# Tuning a minibinder against a dehydrogenase dimerisation domain protein

The target is a glutamate/phenylalanine/leucine/valine/L-tryptophan dehydrogenase dimerisation domain-containing protein.

Target sequence: MTSNALVQDDPFIIAQQQLALVAERLKLDDGMQQLLRTPNRELTVTFPMIMDDGRTQVFTGYRVQHNVARGPAKGGIRYSPLVNLNEVRALSMWMTWKCAVVNLPFGGAKGGVCCNTKAMSRHEIERLTRRYATEIAFLIGPTSDIPAPAMYTDAQVMAWIMDTYSMHKGYSVPGVVTGKPLSVGGSLGRPEATGRGCVFTILQAAKHLGINIEGLVSGHIC

Starting binder sequence: MSKESKNRALIILILGLIYGANTGKKKDVDEFIEFVRKKVEKGSLSQENFDQIAKKLLEFRKELP

Predicted complex (target, then binder):
């Protein structure tokens, strides 16, 4: 008997079950299995925001750092009404796998805010972004955890995160995010471009695992 | 061989086994093995690590239709 249909569709539960089966086949040491299964740090935040019409709306955001053994955590930020903690957990694990496969010196992280950007003005999205960046500021940094674009976030969102973070630091820190516009310290060169073949294989694996692959691709393939 | 290099090889192997188990096809495992082999050609993965990954994936491949 399945424990419940929602559990069977849950991307974090699926990722855990698949890792457990592989760990058994490989006879992984229990410590190593626990390390790979367990996100290093998880943050859930709620924050109020005044909308353009004067209403107060409360948003829930997340940042999960799965693993930092290969370097600072790195991964995109998603804005979507479907964002939840277990989705962010699963995507952070996937970021660890992706970075190792393409040989980038990063561990995996993922973040997101449960919101509907299609129903929000650009000013509301900026306010949301700056509030979220403030709530996660103590966790992110160029040597600890580096956000990047993902589903429904882009270079402008990254610029707002960098600006907000830098304001809290008292000096400019362009390295806190990747995927910024060139005008604020972005880069023409992209390490992610060398991983296109690997990205195709990773996309097929993510599709079979039921993981939202657009957020994994948009932040790192370009 | 560094511990980081061994950890990367293990992660690649884990991904390959997850991918092959979910697709259930020998062809997909073969494509993954070829993808990993190209990393040796590019100098981003040692021949020793590739040989270890490929050995385990080929053993698993035998279980697939």
């Amino acid at each position: 008997m399945t424990s419940n249909a929602l559990v069977q569709d849950d991307p974090f539960i699926i990722a855990q079950q698949q890792l457990a089966l592989v760990a058994e086949r490989l006879k992984l040491d229990d410590g190593m299995q626990q390390l790979l299964r367990t996100p290093n740090r998880e943050l859930t935040v709620t924050f109020p925001m005044i909308m353009d019409d004067g209403r107060t709306q409360v948003f829930t955001g997340y940042r999960v750092q799965h693993n930092v053994a290969r370097g600072p955590a790195k991964g995109g930020i998603r804005y979507s009404p479907l964002v939840n903690l277990n989705e962010v957990r699963a995507l952070s694990m996937w970021m660890t796998w992706k970075c190792a496969v393409v040989n980038l010196p990063f561990g995996g992280a993922k973040g997101g805010v449960c919101c509907n950007t299609k129903a929000m003005s650009r000013h509301e999205i900026e306010r949301l972004t700056r509030r979220y960046a403030t709530e996660i500021a103590f966790l992110i940094g160029p040597t600890s955890d580096i956000p990047a674009p993902a589903m429904y976030t882009d270079a402008q969102v990254m610029a707002w995160i960098m600006d907000t973070y830098s304001m809290h630091k008292g000096y400019s820190v362009p390295g806190v995010v990747t995927g910024k516009p060139l005008s604020v310290g972005g880069s023409l060169g992209r390490p992610e471009a060398t991983g296109r073949g690997c990205v195709f294989t990773i996309l097929q694996a993510a599709k079979h695992l039921g993981i939202n692959i657009e957020g994994l691709v948009s932040g790192h393939i370009c | 061989m560094s511990k980081e290099s061994k950890n990367r090889a293990l992660i690649i192997l884990i991904l390959g086994l997850i991918y092959g188990a979910n697709t259930g096809k020998k062809k997909d495992v073969d494509e993954f093995i070829e993808f990993v082999r190209k990393k040796v050609e590019k100098g981003s993965l040692s021949q020793e690590n590739f040989d270890q990954i490929a050995k385990k994936l080929l053993e698993f491949r035998k279980e697939l239709p």

All structures and outcomes here are computed predictions, plausible but untested by experiment.

Trial 1. The binder takes p.Arg8Trp and p.Ile14Trp in its first helix. Arg8 hydrogen-bonds to target Asn103 and the backbone of Ala100 and Val101, while Ile14 rests on target Leu19 and Val22. Predicted affinity is lower, so the starting binder remains the working design. The variant has no reliable placement, perhaps because tryptophan is bulky and cannot reproduce arginine's hydrogen bonding.

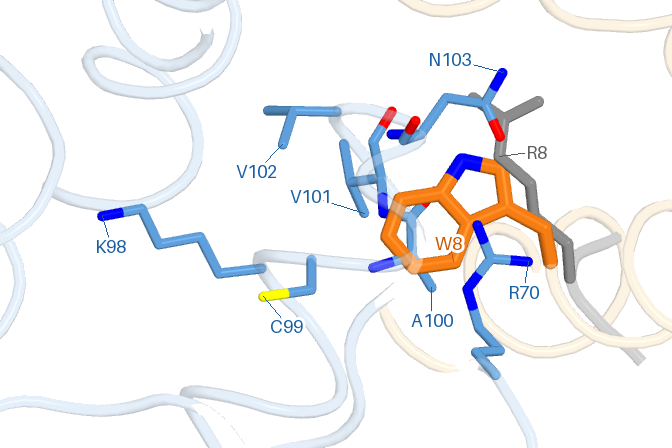
Binder p.Arg8Trp overlaid on the earlier pose, with the old side chain gray, the new one orange, and target residues including Arg70 and Asn103 blue. Here and below, any dashes link polar atoms that lie close in one sampled model; a bond that most other predictions lack is treated as absent in the text.

Trial 2. Here p.Ile14Arg joins p.Phe35Trp. Ile14 touches target Leu19 and Val22, and Phe35, in the second helix, covers target Val101, Gly197 and Cys198. The pair lowers predicted affinity and is dropped. Its binding position is uncertain, though placing arginine's charge among hydrocarbon side chains is a plausible cost.

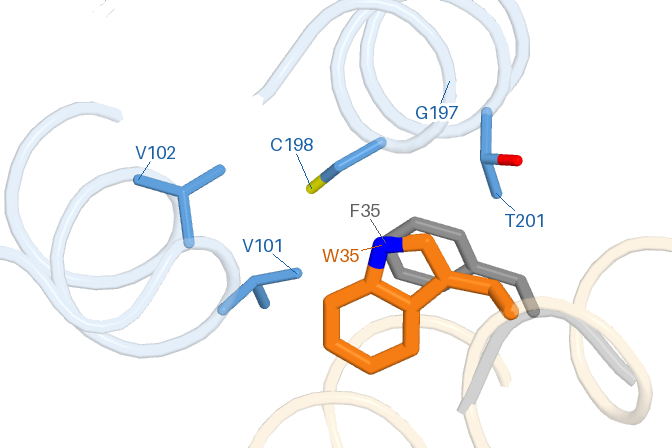
Binder p.Phe35Trp overlaid on the earlier pose, near target Val101, Gly197 and Cys198.

Trial 3. The replacements p.Leu17Phe and p.Ile18Lys alter first-helix neighbours. Leu17 lies against target Val22, Arg25 and Leu26, and Ile18 against target Gln18 and Leu209. Predicted affinity comes out lower. No dependable complex emerges: the ring may crowd its site, or lysine may sit poorly beside nonpolar Leu209.

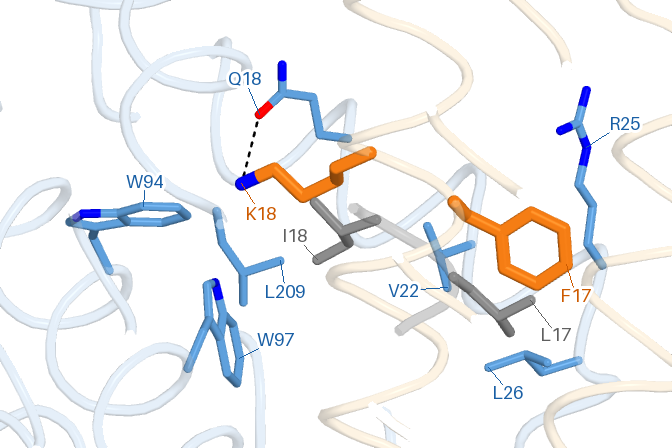
Binder p.Leu17Phe and p.Ile18Lys with target Gln18, Val22, Leu26 and Leu209.

Trial 4. This variant combines p.Phe32Gln, p.Lys39Tyr and p.Phe60Asp. In the second helix, Phe32 touches target Thr201 and Lys39 hydrogen-bonds to the backbone of target Val101. In the third, Phe60 meets target Arg25. The result is lower predicted affinity, with no trustworthy pose. Making both phenylalanines polar could weaken the interface or the binder's own fold.

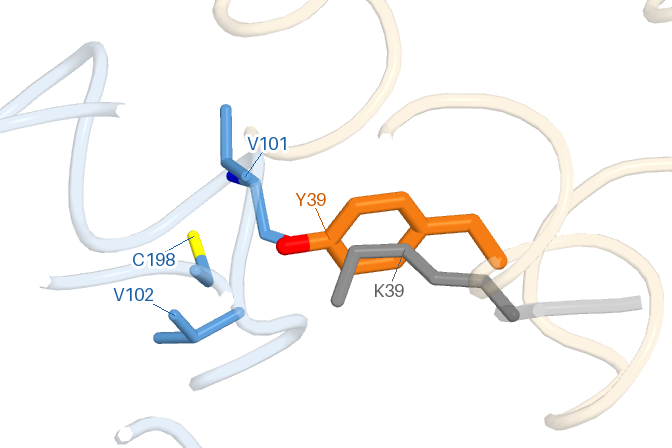
Binder p.Lys39Tyr overlaid on the earlier pose, near target Val101, Val102 and Cys198.

Trial 5. Next come p.Arg8Gln, p.Ile18Thr and p.Asn22Ser. Arg8 bonds to target Ala100, Val101 and Asn103, Ile18 touches target Gln18 and Leu209, and Asn22 hydrogen-bonds to that same glutamine. Predicted affinity is lower, leaving the starting binder in place. The shorter side chains may fail to reach their partners, but the pose is too uncertain to tell.

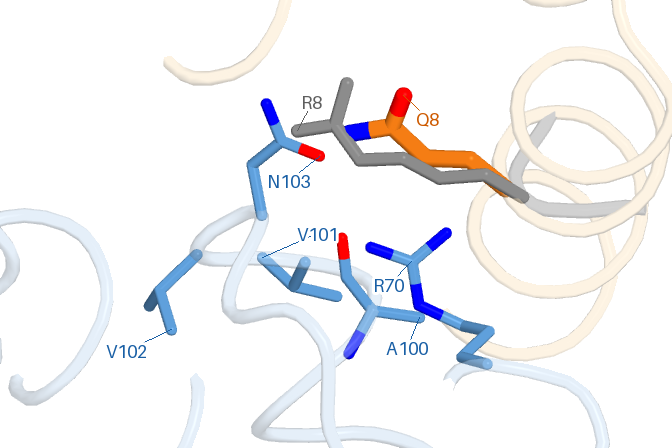
Binder p.Arg8Gln overlaid on the earlier pose, beside target Arg70, Ala100 and Asn103.

Trial 6. The single replacement p.Ala21Met changes a first-helix alanine that has no lasting contact with the target. Predicted affinity is much higher, and this becomes the working design. Met21 settles against target Val22. Its long, flexible, nonpolar side chain probably covers hydrophobic surface beyond alanine's reach.

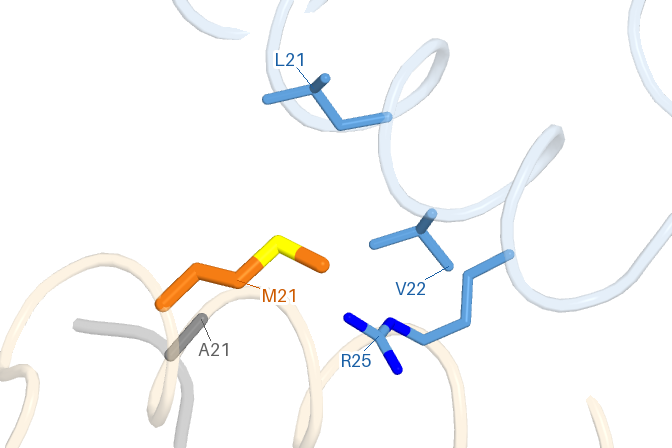
Binder p.Ala21Met with target Leu21, Val22 and Arg25.

Trial 7. This trial pairs p.Asn22Ile with p.Lys42Ser. Asn22 hydrogen-bonds to target Gln18, whereas Lys42, in the second helix, has no regular target partner. Predicted affinity is lower, and neither is kept. Ile22 touches target Leu209 and Ser42 stays unengaged, suggesting that the nonpolar contact may not repay the lost hydrogen bond.

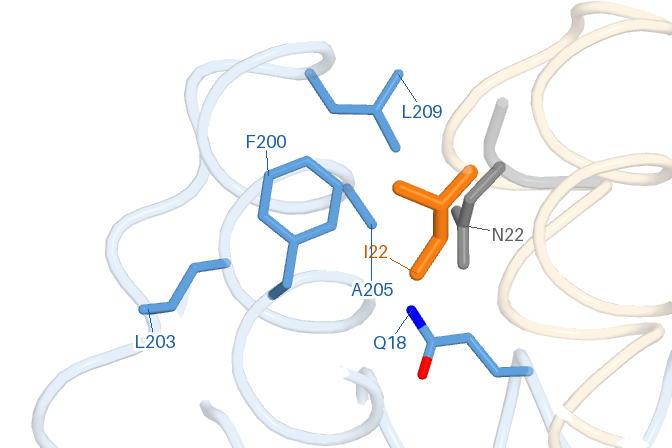
Binder p.Asn22Ile with target Gln18, Ala205 and Leu209.

Trial 8. The replacements are p.Asn7Phe and p.Lys56Thr. Asn7, in the first helix, only grazes target Met32, and Lys56, in the third, makes no consistent contact. Predicted affinity is higher, so both join Met21 in the working design. Phe7 nestles among target Met32, Leu36, Ala69 and Arg70, while Thr56 just brushes target Leu26. The ring's fit on this largely nonpolar patch is the likelier cause, although neither replacement is tested alone.

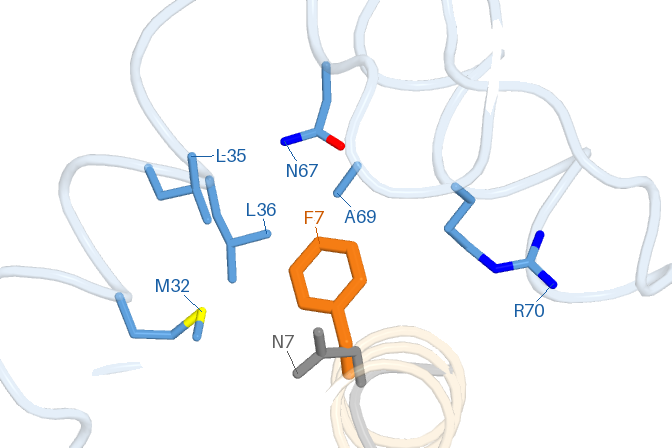
Binder p.Asn7Phe with target Met32, Leu36, Ala69 and Arg70.

Trial 9. Now p.Arg8Tyr accompanies p.Thr56Asp. Arg8 bonds to target Ala100, Val101 and Asn103 but sits near the like charge of target Arg70, and Thr56 skims target Leu26. Predicted affinity ends up much lower. Tyr8 touches target Arg70 and Ala100 and bonds to the backbone of target Phe106, while Asp56 stays peripheral. The binder shifts, and its Ile12 leaves target Val101. Arginine's hydrogen bonds may therefore be worth more than relief from charge repulsion.

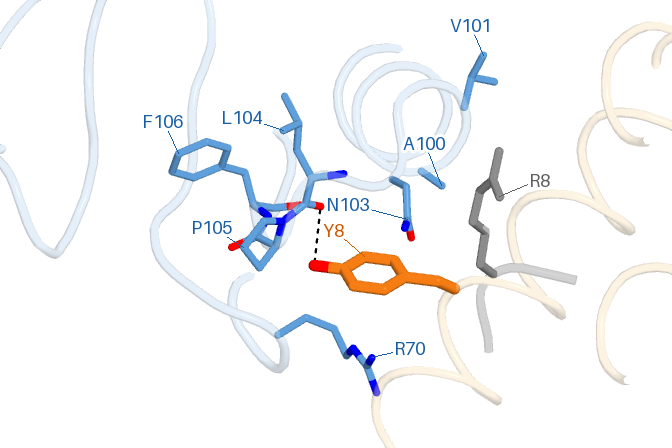
Binder p.Arg8Tyr with target Arg70, Ala100 and Phe106.

Trial 10. On its own, p.Ile11Met changes a first-helix residue lying on target Trp97 and Ala100. Predicted affinity is about the same, so Ile11 stays. Met11 keeps those partners and adds target Leu36. Binder Ile14 and Ile18 gain target Trp97 and Trp94 respectively, but binder Lys39 loses its hold on target Val101. The gains and losses may cancel.

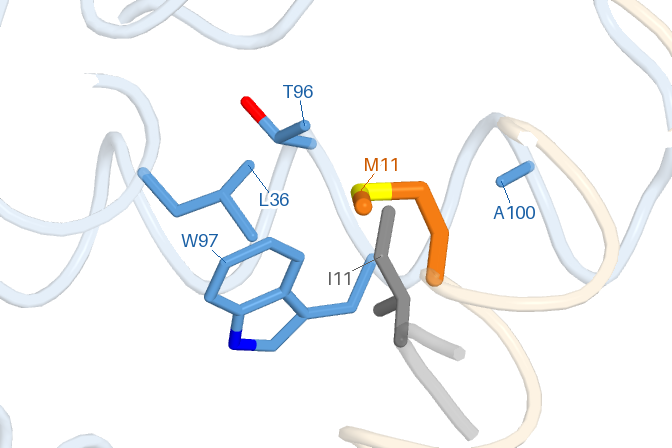
Binder p.Ile11Met with target Leu36, Trp97 and Ala100.

Trial 11. This variant carries p.Leu17Ala and p.Asp28Val. Leu17 spans target Val22, Arg25 and Leu26, while Asp28, in the second helix, has no stable target contact. Much lower predicted affinity follows. Ala17 no longer reaches Arg25, binder Ile14 loses target Val22, and Val28 scarcely meets target His208. Shrinking the leucine probably loosens the packing along this target helix.

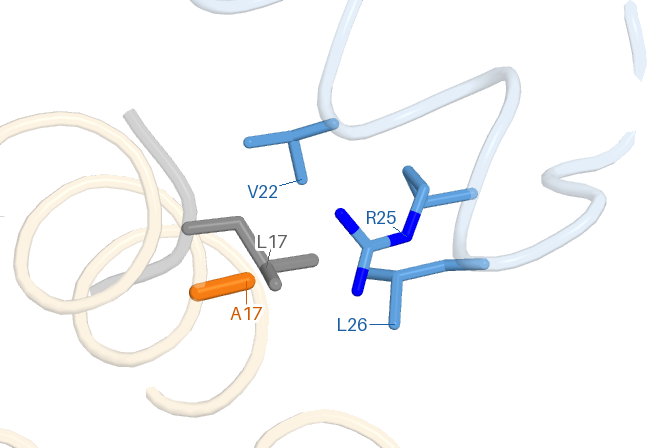
Binder p.Leu17Ala with target Val22, Arg25 and Leu26.

Trial 12. The binder receives p.Arg8Ser, p.Thr23Asn and p.Phe35Gln. Arg8 bonds to target Ala100, Val101 and Asn103, Thr23 currently lacks a steady partner, and Phe35 rests on target Val101 and Thr201. Predicted affinity is far lower. Ser8 hydrogen-bonds to target Arg70 instead, binder Glu4 loses its salt bridge to that arginine, and Asn23 and Gln35 make only glancing contact. New packing by binder Leu15 and Ser44 apparently cannot offset these losses.

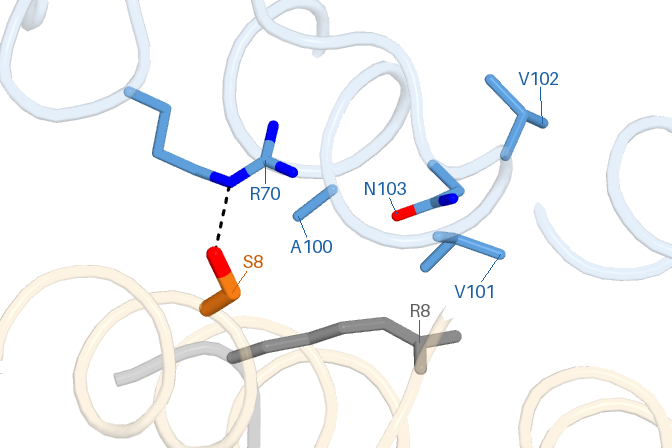
Binder p.Arg8Ser with target Arg70, Val101 and Asn103.

Trial 13. The first helix takes p.Glu4Tyr, p.Arg8Tyr and p.Leu10Trp. Glu4 forms a salt bridge with target Arg70, Arg8 makes its hydrogen bonds around target Val101, and Leu10 touches target Leu28 and Met32. The combination gives far lower predicted affinity and cannot be placed reliably. Lost polar pairings and added aromatic bulk are both possible causes.

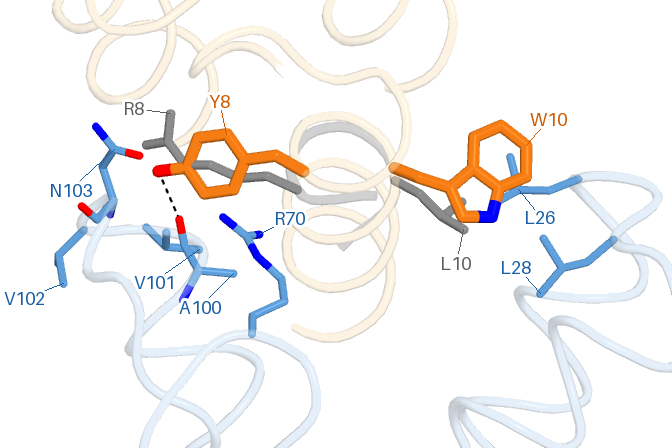
Binder p.Arg8Tyr and p.Leu10Trp with target Leu28, Arg70 and Asn103.

Trial 14. With p.Lys39Met, the change falls on a lysine that both touches target Val101 and hydrogen-bonds to its backbone. Predicted affinity hardly moves, and the working design keeps Lys39. Met39 retains the packing without the bond, while binder Asn22 gains target His208 and binder Ile12 loses Val101. This particular hydrogen bond seems dispensable.

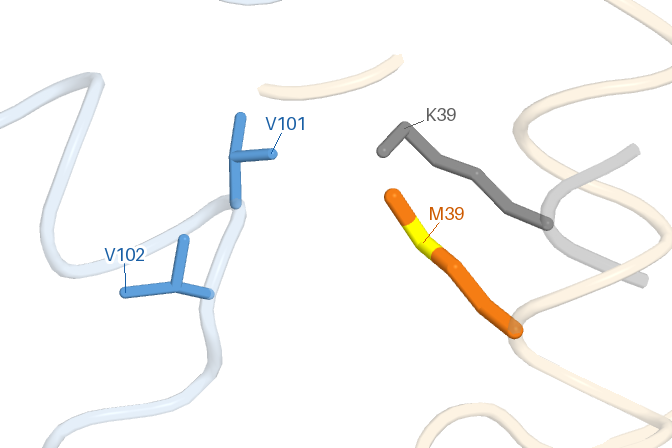
Binder p.Lys39Met with target Val101 and Val102.

Trial 15. Here p.Asn22Glu comes with p.Phe60Leu. Asn22 hydrogen-bonds to target Gln18, and Phe60 leans on target Arg25. Predicted affinity is essentially unchanged, so neither is adopted. Glu22 only grazes Gln18, Leu60 still meets Arg25, and binder Met21 loses target Val22. Giving up the Gln18 bond thus looks tolerable, and its loss alone may not explain trial 7.

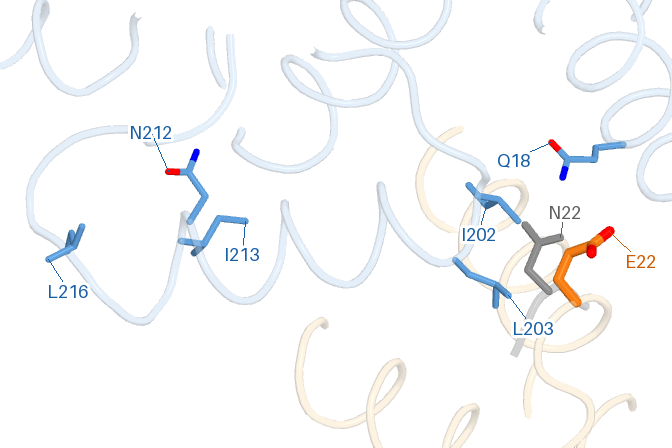
Binder p.Asn22Glu with target Gln18, Leu203 and Asn212.

Trial 16. Tested alone, p.Phe60Leu removes the ring lying against target Arg25. Predicted affinity stays roughly level, and Phe60 remains. Leu60 keeps the contact, though binder Met21 again parts from target Val22. Either nonpolar side chain seems adequate against the arginine.

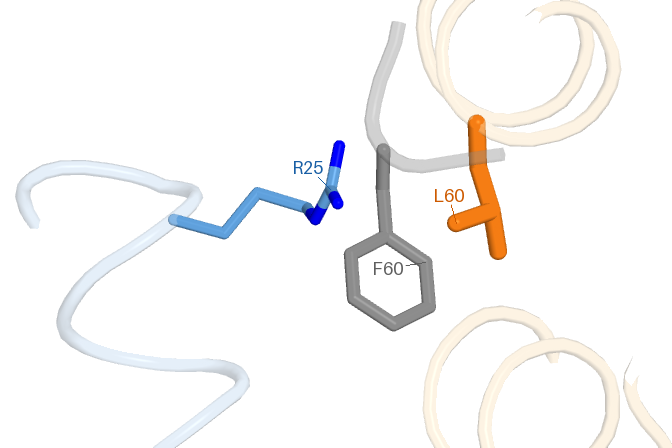
Binder p.Phe60Leu with target Arg25.

Trial 17. This trial combines p.Leu15Val, p.Phe35Val and p.Lys39Leu. Leu15, in the first helix, touches target Trp94 and Leu209, Phe35 touches target Val101 and Thr201, and Lys39 bonds to the Val101 backbone. Predicted affinity is higher, and all three enter the working design. Val15 now sits on target Trp97 and Val101, while Val35 and Leu39 both meet target Cys198. These compact nonpolar side chains may fit better as a group, but none can be credited individually.

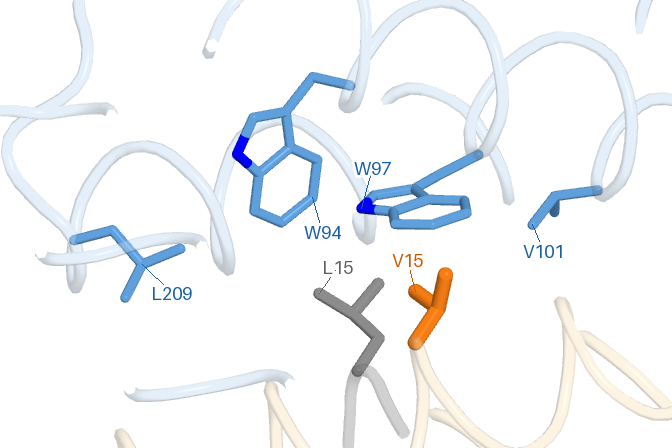
Binder p.Leu15Val with target Trp94, Trp97, Val101 and Leu209.

The best design overall carries p.Asn7Phe, p.Leu15Val, p.Ala21Met, p.Phe35Val, p.Lys39Leu and p.Lys56Thr. Its predicted affinity is much higher than the starting binder's, and its interface is modelled with confidence.

Final binder sequence: MSKESKFRALIILIVGLIYGMNTGKKKDVDEFIEVVRKLVEKGSLSQENFDQIAKTLLEFRKELP

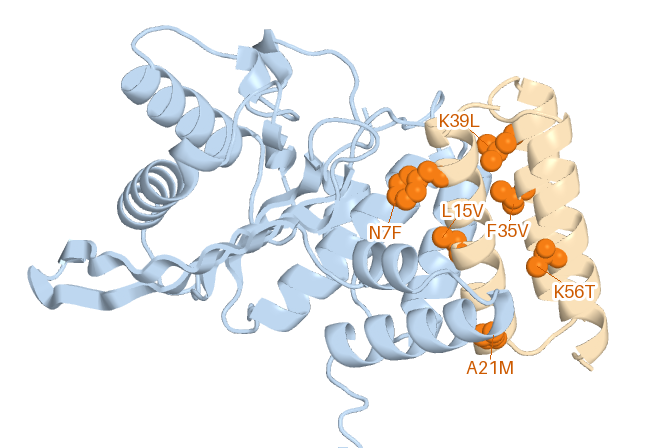
The final complex, with the target pale blue, the binder pale orange, and side chains that differ from the start as orange spheres.

Against this target, the predictions favor a mostly nonpolar face on the binder's first helix. The clearest preference is for methionine at position 21, reaching target Leu21, Val22 and Arg25. Phenylalanine at 7 appears to suit the patch around target Met32 and Leu36, and aliphatic side chains at 10 through 15, 17 and 18 supply the packing in between. On the second helix, valine at 35 and leucine at 39 are favored in combination with valine at 15.

The polar residue most worth keeping appears to be binder Arg8, which bonds to the target backbone at Ala100 and Val101. Every variant lacking it has lower predicted affinity, although each carries other replacements too. There is more freedom at binder position 11 (isoleucine or methionine), 60 (phenylalanine or leucine) and perhaps 22 (asparagine or glutamate). Judging from combined replacements, the predictions disfavor positive charge at 14 or 18, tryptophan at 10, 14 or 35, alanine or phenylalanine at 17, and glutamine at 32 or 35.